User: The target is a fungal-type protein kinase domain-containing protein from Agaricomycetes.

Target sequence: MAEWPLHVTQSFNSAAASDPAGTDSSVLYGPYTRLLCNLFSFDGPYEVLPQYQIQGDSINVTTIFVIELQRRPVFWMEVNPSASFRFSSKRKEADSQMRKRVADMRVNLAIPVLHGVSAFGTRLCFYRYDARSQELTPHRILAHPTLVTEFAPTDNWNCDLLQADGAQRLKQVVEEVKEMCSQIQPLA

Starting minibinder: MEERFKIKRGNIEFDVDVYSLSPKGEVVYAIARSSRGNVYEIVFFADVGNLQVFNAMNEEVKKIKVKDPSKIKTKEDVAKYFAKVLEKLE

In silico complex, binder last:
Amino acid sequence: MAEWPLHVTQSFNSAAASDPAGTDSSVLYGPYTRLLCNLFSFDGPYEVLPQYQIQGDSINVTTIFVIELQRRPVFWMEVNPSASFRFSSKRKEADSQMRKRVADMRVNLAIPVLHGVSAFGTRLCFYRYDARSQELTPHRILAHPTLVTEFAPTDNWNCDLLQADGAQRLKQVVEEVKEMCSQIQPLA
Amino acid sequence: MEERFKIKRGNIEFDVDVYSLSPKGEVVYAIARSSRGNVYEIVFFADVGNLQVFNAMNEEVKKIKVKDPSKIKTKEDVAKYFAKVLEKLE
């Protein structure tokens, strides 16, 4: 069982009940804000930045959260509708967006490793960019030019936030981020 | 499973990590770092001969149709071919 504060768990359950088709990631904006403020406490040095992107009138708009330390990115999360997960094209699009975000943020990193999370609903894929080696994992989702195939597409999203393993993995990644942030020299 | 190769092209050395993403090797993924500090992702669909190169900015910087992909039989052959292609981007 995931060990989140009750208000966090109830918030996710309420959002799921309000959108049983799972087509609108915006219902997850509140739950993920609550979760990230729990993980990156208000009394710490972090800022949680919900950067909502509007793509015309589409209801499938990706919700993006960036955590900053001293106005430099240290972690991010992109949330997609849970119903989109079953489509290989949507998983490839989510991967492409994560890689584009790394390219945007890598020029202003505060810490040597940028961690991120791609979510379909509460199903998680963990991204890791090491600025020293310029390596990004997981590997790019590939689409064969003439065949409908995917190479390692569903296994990338292999845990759930509301299950013990997904919760623990997210908490561990956040602790790694905080540890790196604690090694930055204090400002005078 | 990755295999790592060091390939020298003139004054440029490439560290090439070659992966096979399919059981028969018909899809090959690689990450290469040049001695000049550039990083590339290479996607090669050996069955159709399509090769794509992406830079560190996630931009496609090269797309090649390989005329005879059957001549590229090992991961080392793949790494040598990729280094040849990447040299022109340095």

All structures and binding outcomes here are computed, not measured.

Would ordering M57N give me a better binder than I have now? The binder's M57 only grazes the target's A103 and R106.

Reply: Yes, a better binder is predicted, and it becomes the parent. N57 hydrogen-bonds to the target's R106, though the binder's E41 loses its salt bridge to target R99. A small polar loop residue probably suits the arginine better than methionine does.

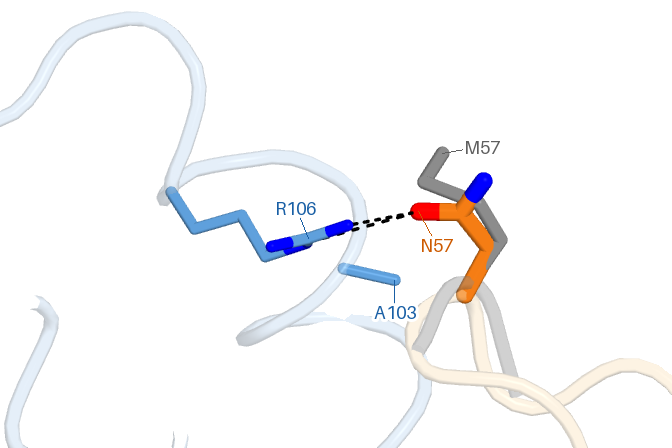
M57N beside target A103 and R106, with the old side chain gray, the new one orange and target residues blue. In every panel, a dashed line is a polar contact in that particular model; the description keeps to bonds found in a majority of the models.

User: Would V18I with L21E hurt the binder's grip? V18 has no steady target contact, and L21 rests against the target's L142.

Reply: No, the pair is predicted to improve it, and both carry forward. I18 stays off the target and E21 still meets L142, so the contacts don't explain the gain.

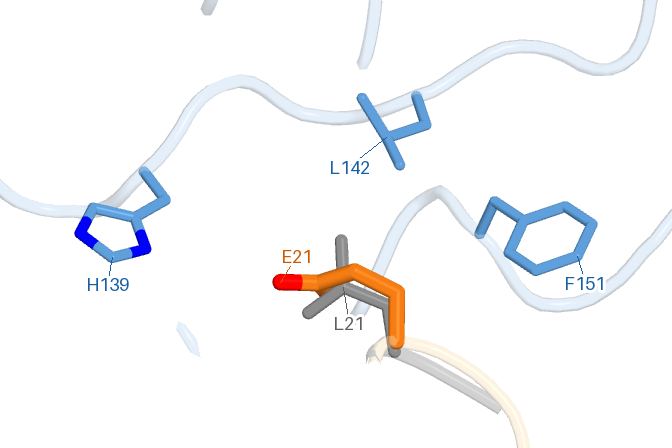
L21E with target H139, L142 and F151.

User: What's the binding outcome of Y19W, I31F and V43G together? Y19 and I31 touch the target's H139, and V43 its L142.

Reply: A predicted improvement, giving a new parent. W19 keeps H139, F31 lies against target Q134 and E135, and G43 hardly reaches L142. That leucine trades the binder's E21 and Y29 for F45. Broader rings may cover the surface better, but no single substitution can be credited.

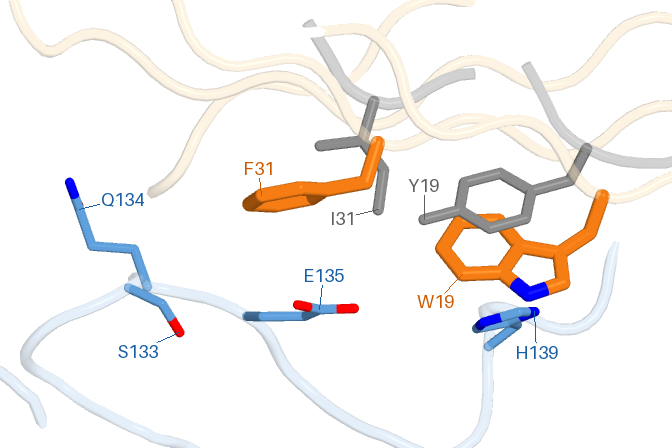
I31F and Y19W with target S133, Q134, E135 and H139.

User: Say whether E21M with F54L raises binding. E21 now has no steady contact, and F54 leans on the target's R140.

Reply: It doesn't; predicted binding falls sharply. M21 finds no partner, and L54 meets target L142 instead of R140. Losing an aromatic face against arginine is a plausible cause.

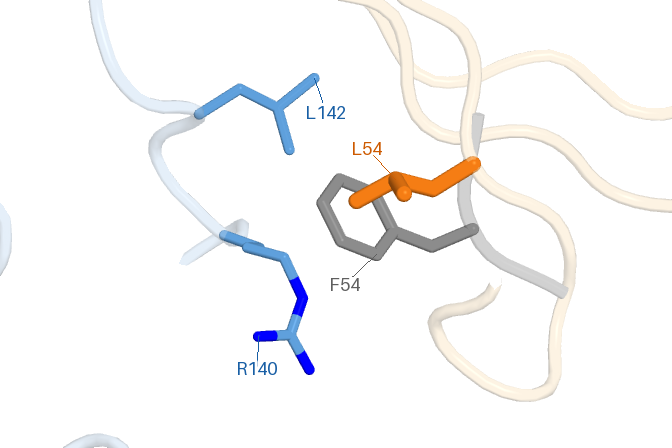
F54L with target R140 and L142.

User: S22F: good idea or bad idea for binding? S22 just brushes the target's F151.

Reply: Bad idea; modelled binding drops. F22 makes no lasting contact, although the binder's Q52 gains a hydrogen bond to the backbone of target A143. The loop may be a poor place for a bulky, greasy ring.

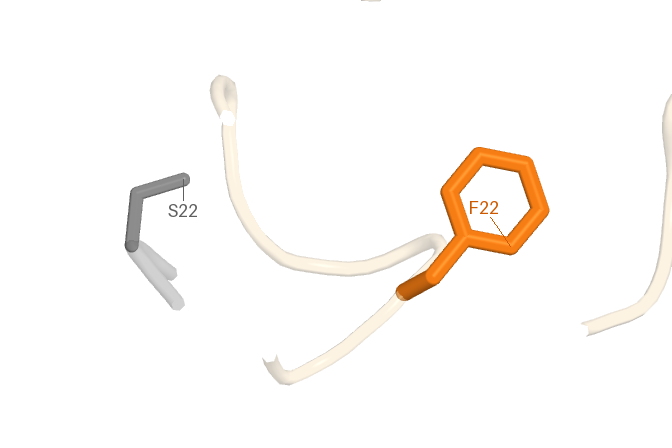
S22F, with the old binder laid onto the new pose and no target residue close enough to draw.

User: Would ordering V27A give me a better binder? V27 sits against the target's F151.

Reply: No, an equivalent one is predicted, so the parent stays. A27 only skims target L142 and F151, suggesting that valine's contact contributes little.

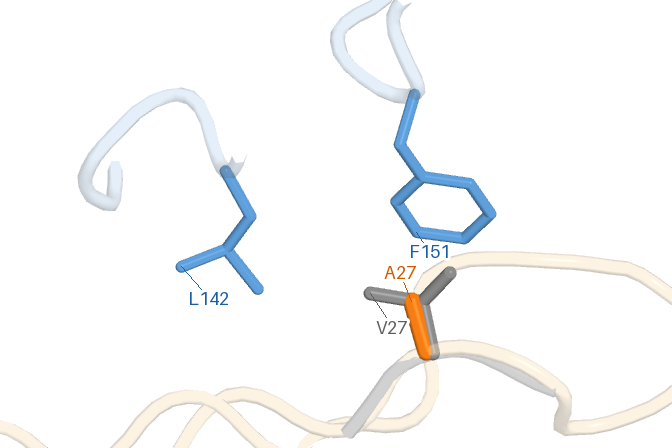
V27A with target L142 and F151.

User: Would V39K hurt the grip? V39 touches the target's Q134.

Reply: Yes, it is predicted to weaken binding greatly, and no reliable pose emerges. A long, charged lysine may not fit where a compact strand residue does, but there are no trustworthy contacts to check.

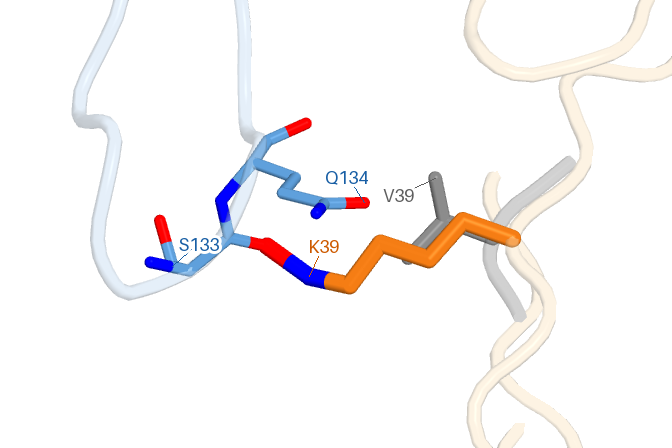
V39K with target S133 and Q134.

User: What's the outcome of F31L with R33Q? F31 covers the target's Q134 and E135, while R33 touches its S133 and hydrogen-bonds to that backbone.

Reply: A large predicted reduction. L31 keeps only E135, and Q33 loses the target. Both side chains shrink, probably loosening this edge of the interface, though their shares can't be separated.

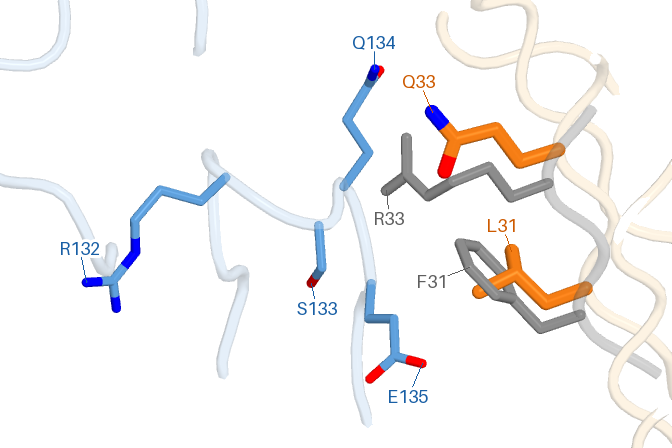
F31L and R33Q with target R132, S133, Q134 and E135.

User: Say whether E21K with E41Q raises binding. E21 lacks a steady partner, and in this parent E41 forms salt bridges with the target's R99 and R140.

Reply: It doesn't; it lowers computed binding greatly. K21 grazes target F151, while Q41 touches L142 and hydrogen-bonds to the R140 backbone. The pose shifts, and the binder's F31 loses its contacts. Removing the acid that pairs with two arginines is the likeliest cause, though the added positive charge may contribute.

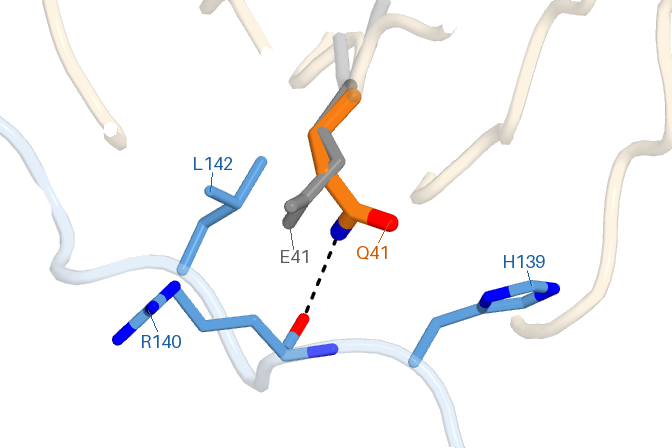
E41Q with target H139, R140 and L142, the old binder laid onto the new pose.

User: V28I, F45I and D47E: good idea or bad? V28 skims the target's L142, F45 spans its L142 through P145, and D47 hydrogen-bonds to its H144.

Reply: Bad idea; predicted binding drops steeply. I28 loses contact, I45 gives up target A143 and P145 while reaching F151, and E47 loses the hydrogen bond. New contacts elsewhere don't compensate. This target loop may need a flat ring and a short acid.

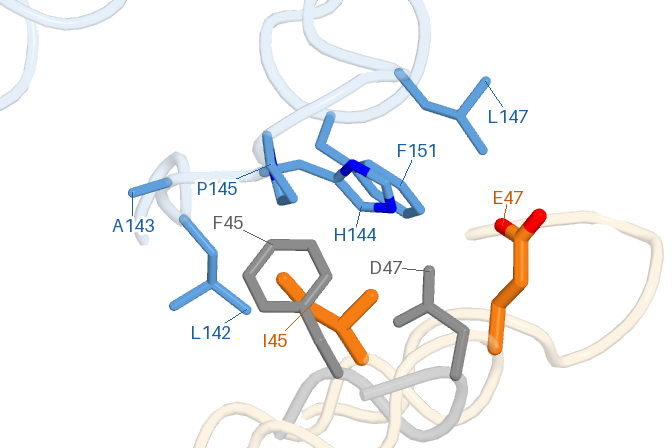
F45I and D47E with target L142, A143, H144, P145, L147 and F151.

User: Would ordering W19T with A56E give me a better binder? W19 lies against the target's H139, and A56's backbone hydrogen-bonds to its R106.

Reply: No, a much worse one is predicted. T19 hydrogen-bonds to H139, and E56 keeps the backbone bond while adding a salt bridge to R106. Those gains may not repay the lost tryptophan surface, or position 56 may need to stay small.

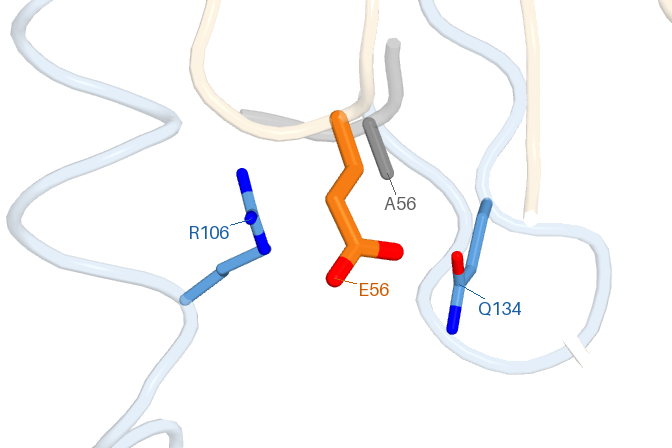
A56E with target R106 and Q134.

User: Would F45Y hurt the grip? F45 lies along the target's L142, A143, H144 and P145.

Reply: Yes, it should weaken binding, by the prediction. Y45 keeps all four contacts and adds hydrogen bonds to the L142 and H144 backbone, so the contacts don't explain the loss. Perhaps burying the hydroxyl costs more than those bonds return.

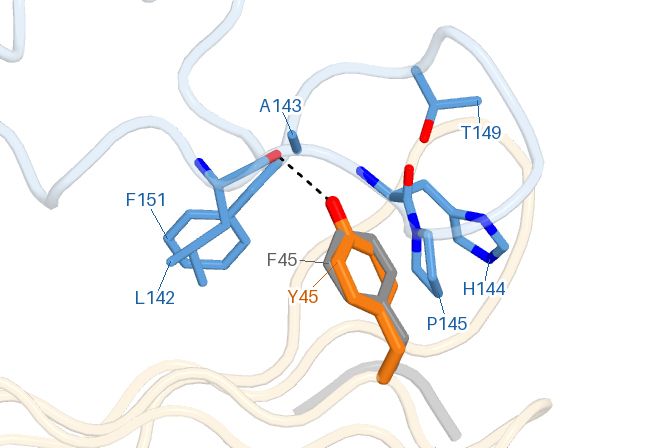
F45Y with target L142, A143, H144, P145, T149 and F151.

User: What's the outcome of E21W with A56F? E21 has no steady contact, and A56 makes that backbone bond to the target's R106.

Reply: A large computed reduction. W21 finds no partner, and F56 meets target Y129 but loses the R106 bond. Both candidates enlarging position 56 fare badly, hinting that alanine suits it, though each carries another substitution.

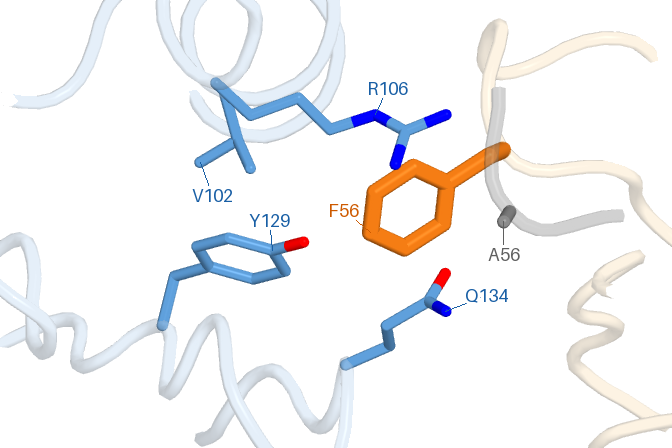
A56F with target V102, R106, Y129 and Q134.

User: Say whether E41T with F45Y raises binding. E41 pairs with the target's R99 and R140, and F45 covers its L142 through P145.

Reply: It doesn't; predicted binding falls far, with no dependable pose. F45Y alone does less harm, so losing the salt bridges probably adds to the damage.

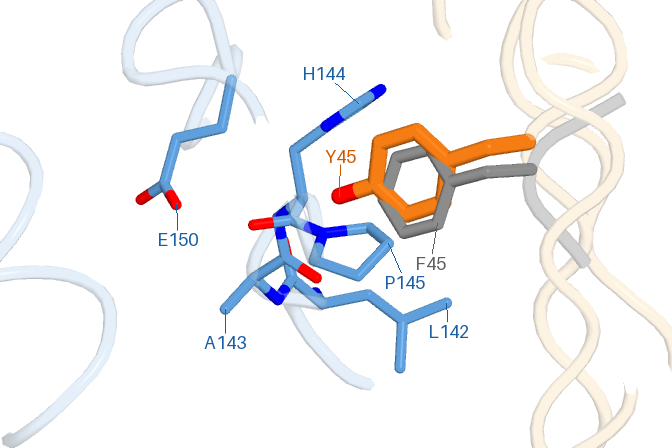
F45Y with target L142, A143, H144, P145 and E150.

User: S22D with F54W: good idea or bad? S22 brushes the target's F151, and F54 rests on its R140.

Reply: Good idea; predicted affinity rises, and this becomes the parent. D22 still just brushes F151, while W54 reaches both R140 and L142 on the target. The larger ring plausibly helps, though the aspartate may share the credit.

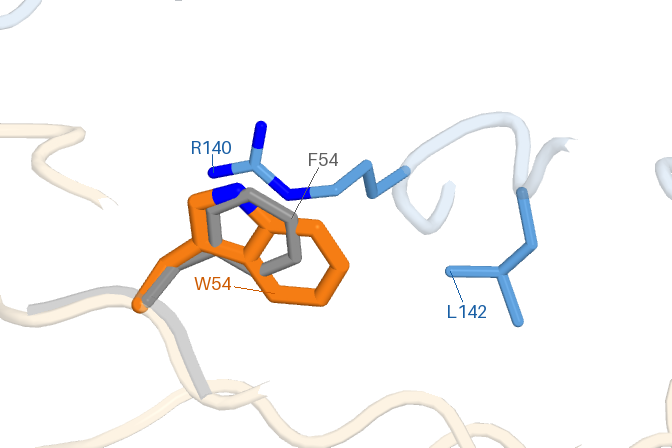
F54W with target R140 and L142.

User: Would ordering E21V with V48H give me a better binder? E21 now hydrogen-bonds to the target's H139 and touches its F151, while V48 meets its H144 and P145.

Reply: No, an equivalent binder is predicted, so neither is kept. V21 only grazes target L142 and F151, and H48 hydrogen-bonds to H144 but leaves P145. Either both positions are tolerant or the changes cancel.

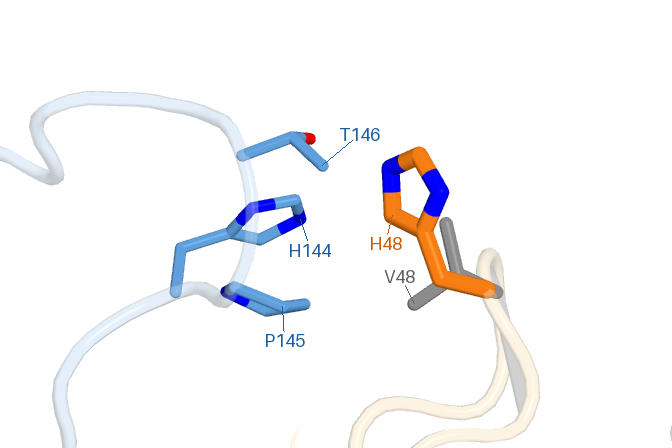
V48H with target H144, P145 and T146.

User: Would K62A hurt the grip? K62 makes no steady target contact.

Reply: No, binding is expected to hold steady, and the parent stays. A62 doesn't engage the target either, which likely explains the indifference.

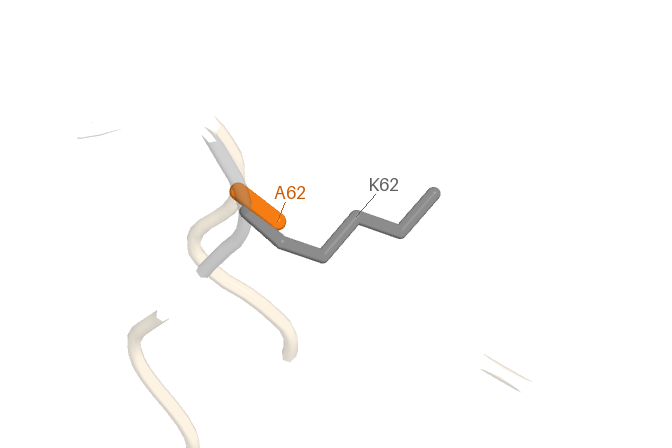
K62A, with no target residue close enough to draw.

User: What's the outcome of E21M, F45W and D47A? On the target, E21 contacts H139 and F151, F45 covers L142 through P145 plus F151, and D47 hydrogen-bonds to H144.

Reply: A predicted reduction. M21 keeps its neighbours without the hydrogen bond, and W45 keeps phenylalanine's contacts while bonding to the target's A143 backbone. A47 and the binder's V48 both lose H144. Those losses may outweigh the new bond, or tryptophan may fit less well.

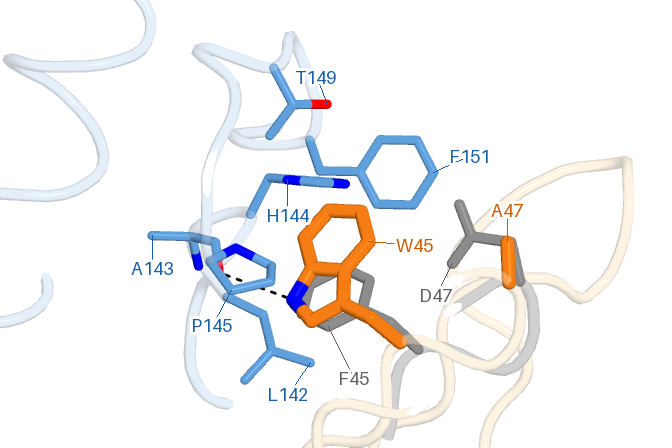
F45W and D47A with target L142, A143, H144, P145, T149 and F151.

User: Which design is best overall, and what does this target want?

Reply: The best is the current parent, carrying V18I, Y19W, L21E, S22D, I31F, V43G, F54W and M57N. It is predicted to bind far better than the start, with a confidently modelled interface.

Final sequence: MEERFKIKRGNIEFDVDIWSEDPKGEVVYAFARSSRGNVYEIGFFADVGNLQVWNANNEEVKKIKVKDPSKIKTKEDVAKYFAKVLEKLE

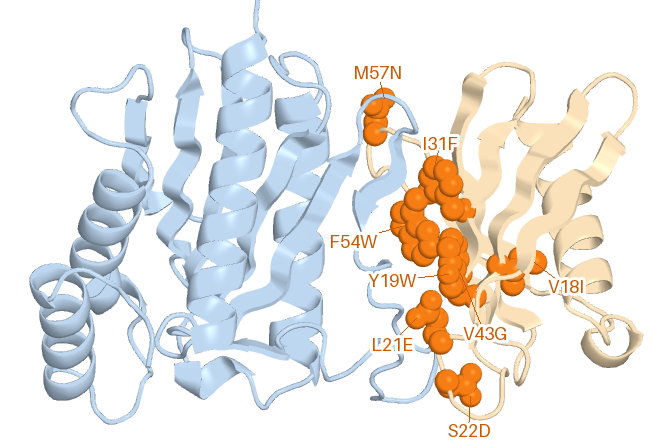
The whole final complex, with the target pale blue, the binder pale orange and side chains that differ from the start as orange spheres.

The predictions favor aromatic side chains on the binder's strands: W19 against target H139, F31 against Q134 and E135, W54 against R140 and L142, and F45 along L142 through P145. Y29 also meets target H139 and R140, but is never varied.

They also favor well-placed polar partners: the binder's E41 between target R99 and R140, N57 and the A56 backbone at R106, and D47 at H144. The binder's N58 bonds to R140 but is untested. Most of these preferences rest on combined substitutions, so they are tentative.

Binder positions 27 and 62 accept alanine without predicted gain or loss. The clearest things to avoid are lysine at 39, phenylalanine at 22 and tyrosine at 45. Removing the acid at 41, shrinking the aromatics or enlarging 56 also looks risky, and an extra hydrogen bond or salt bridge is no guarantee of better predicted binding.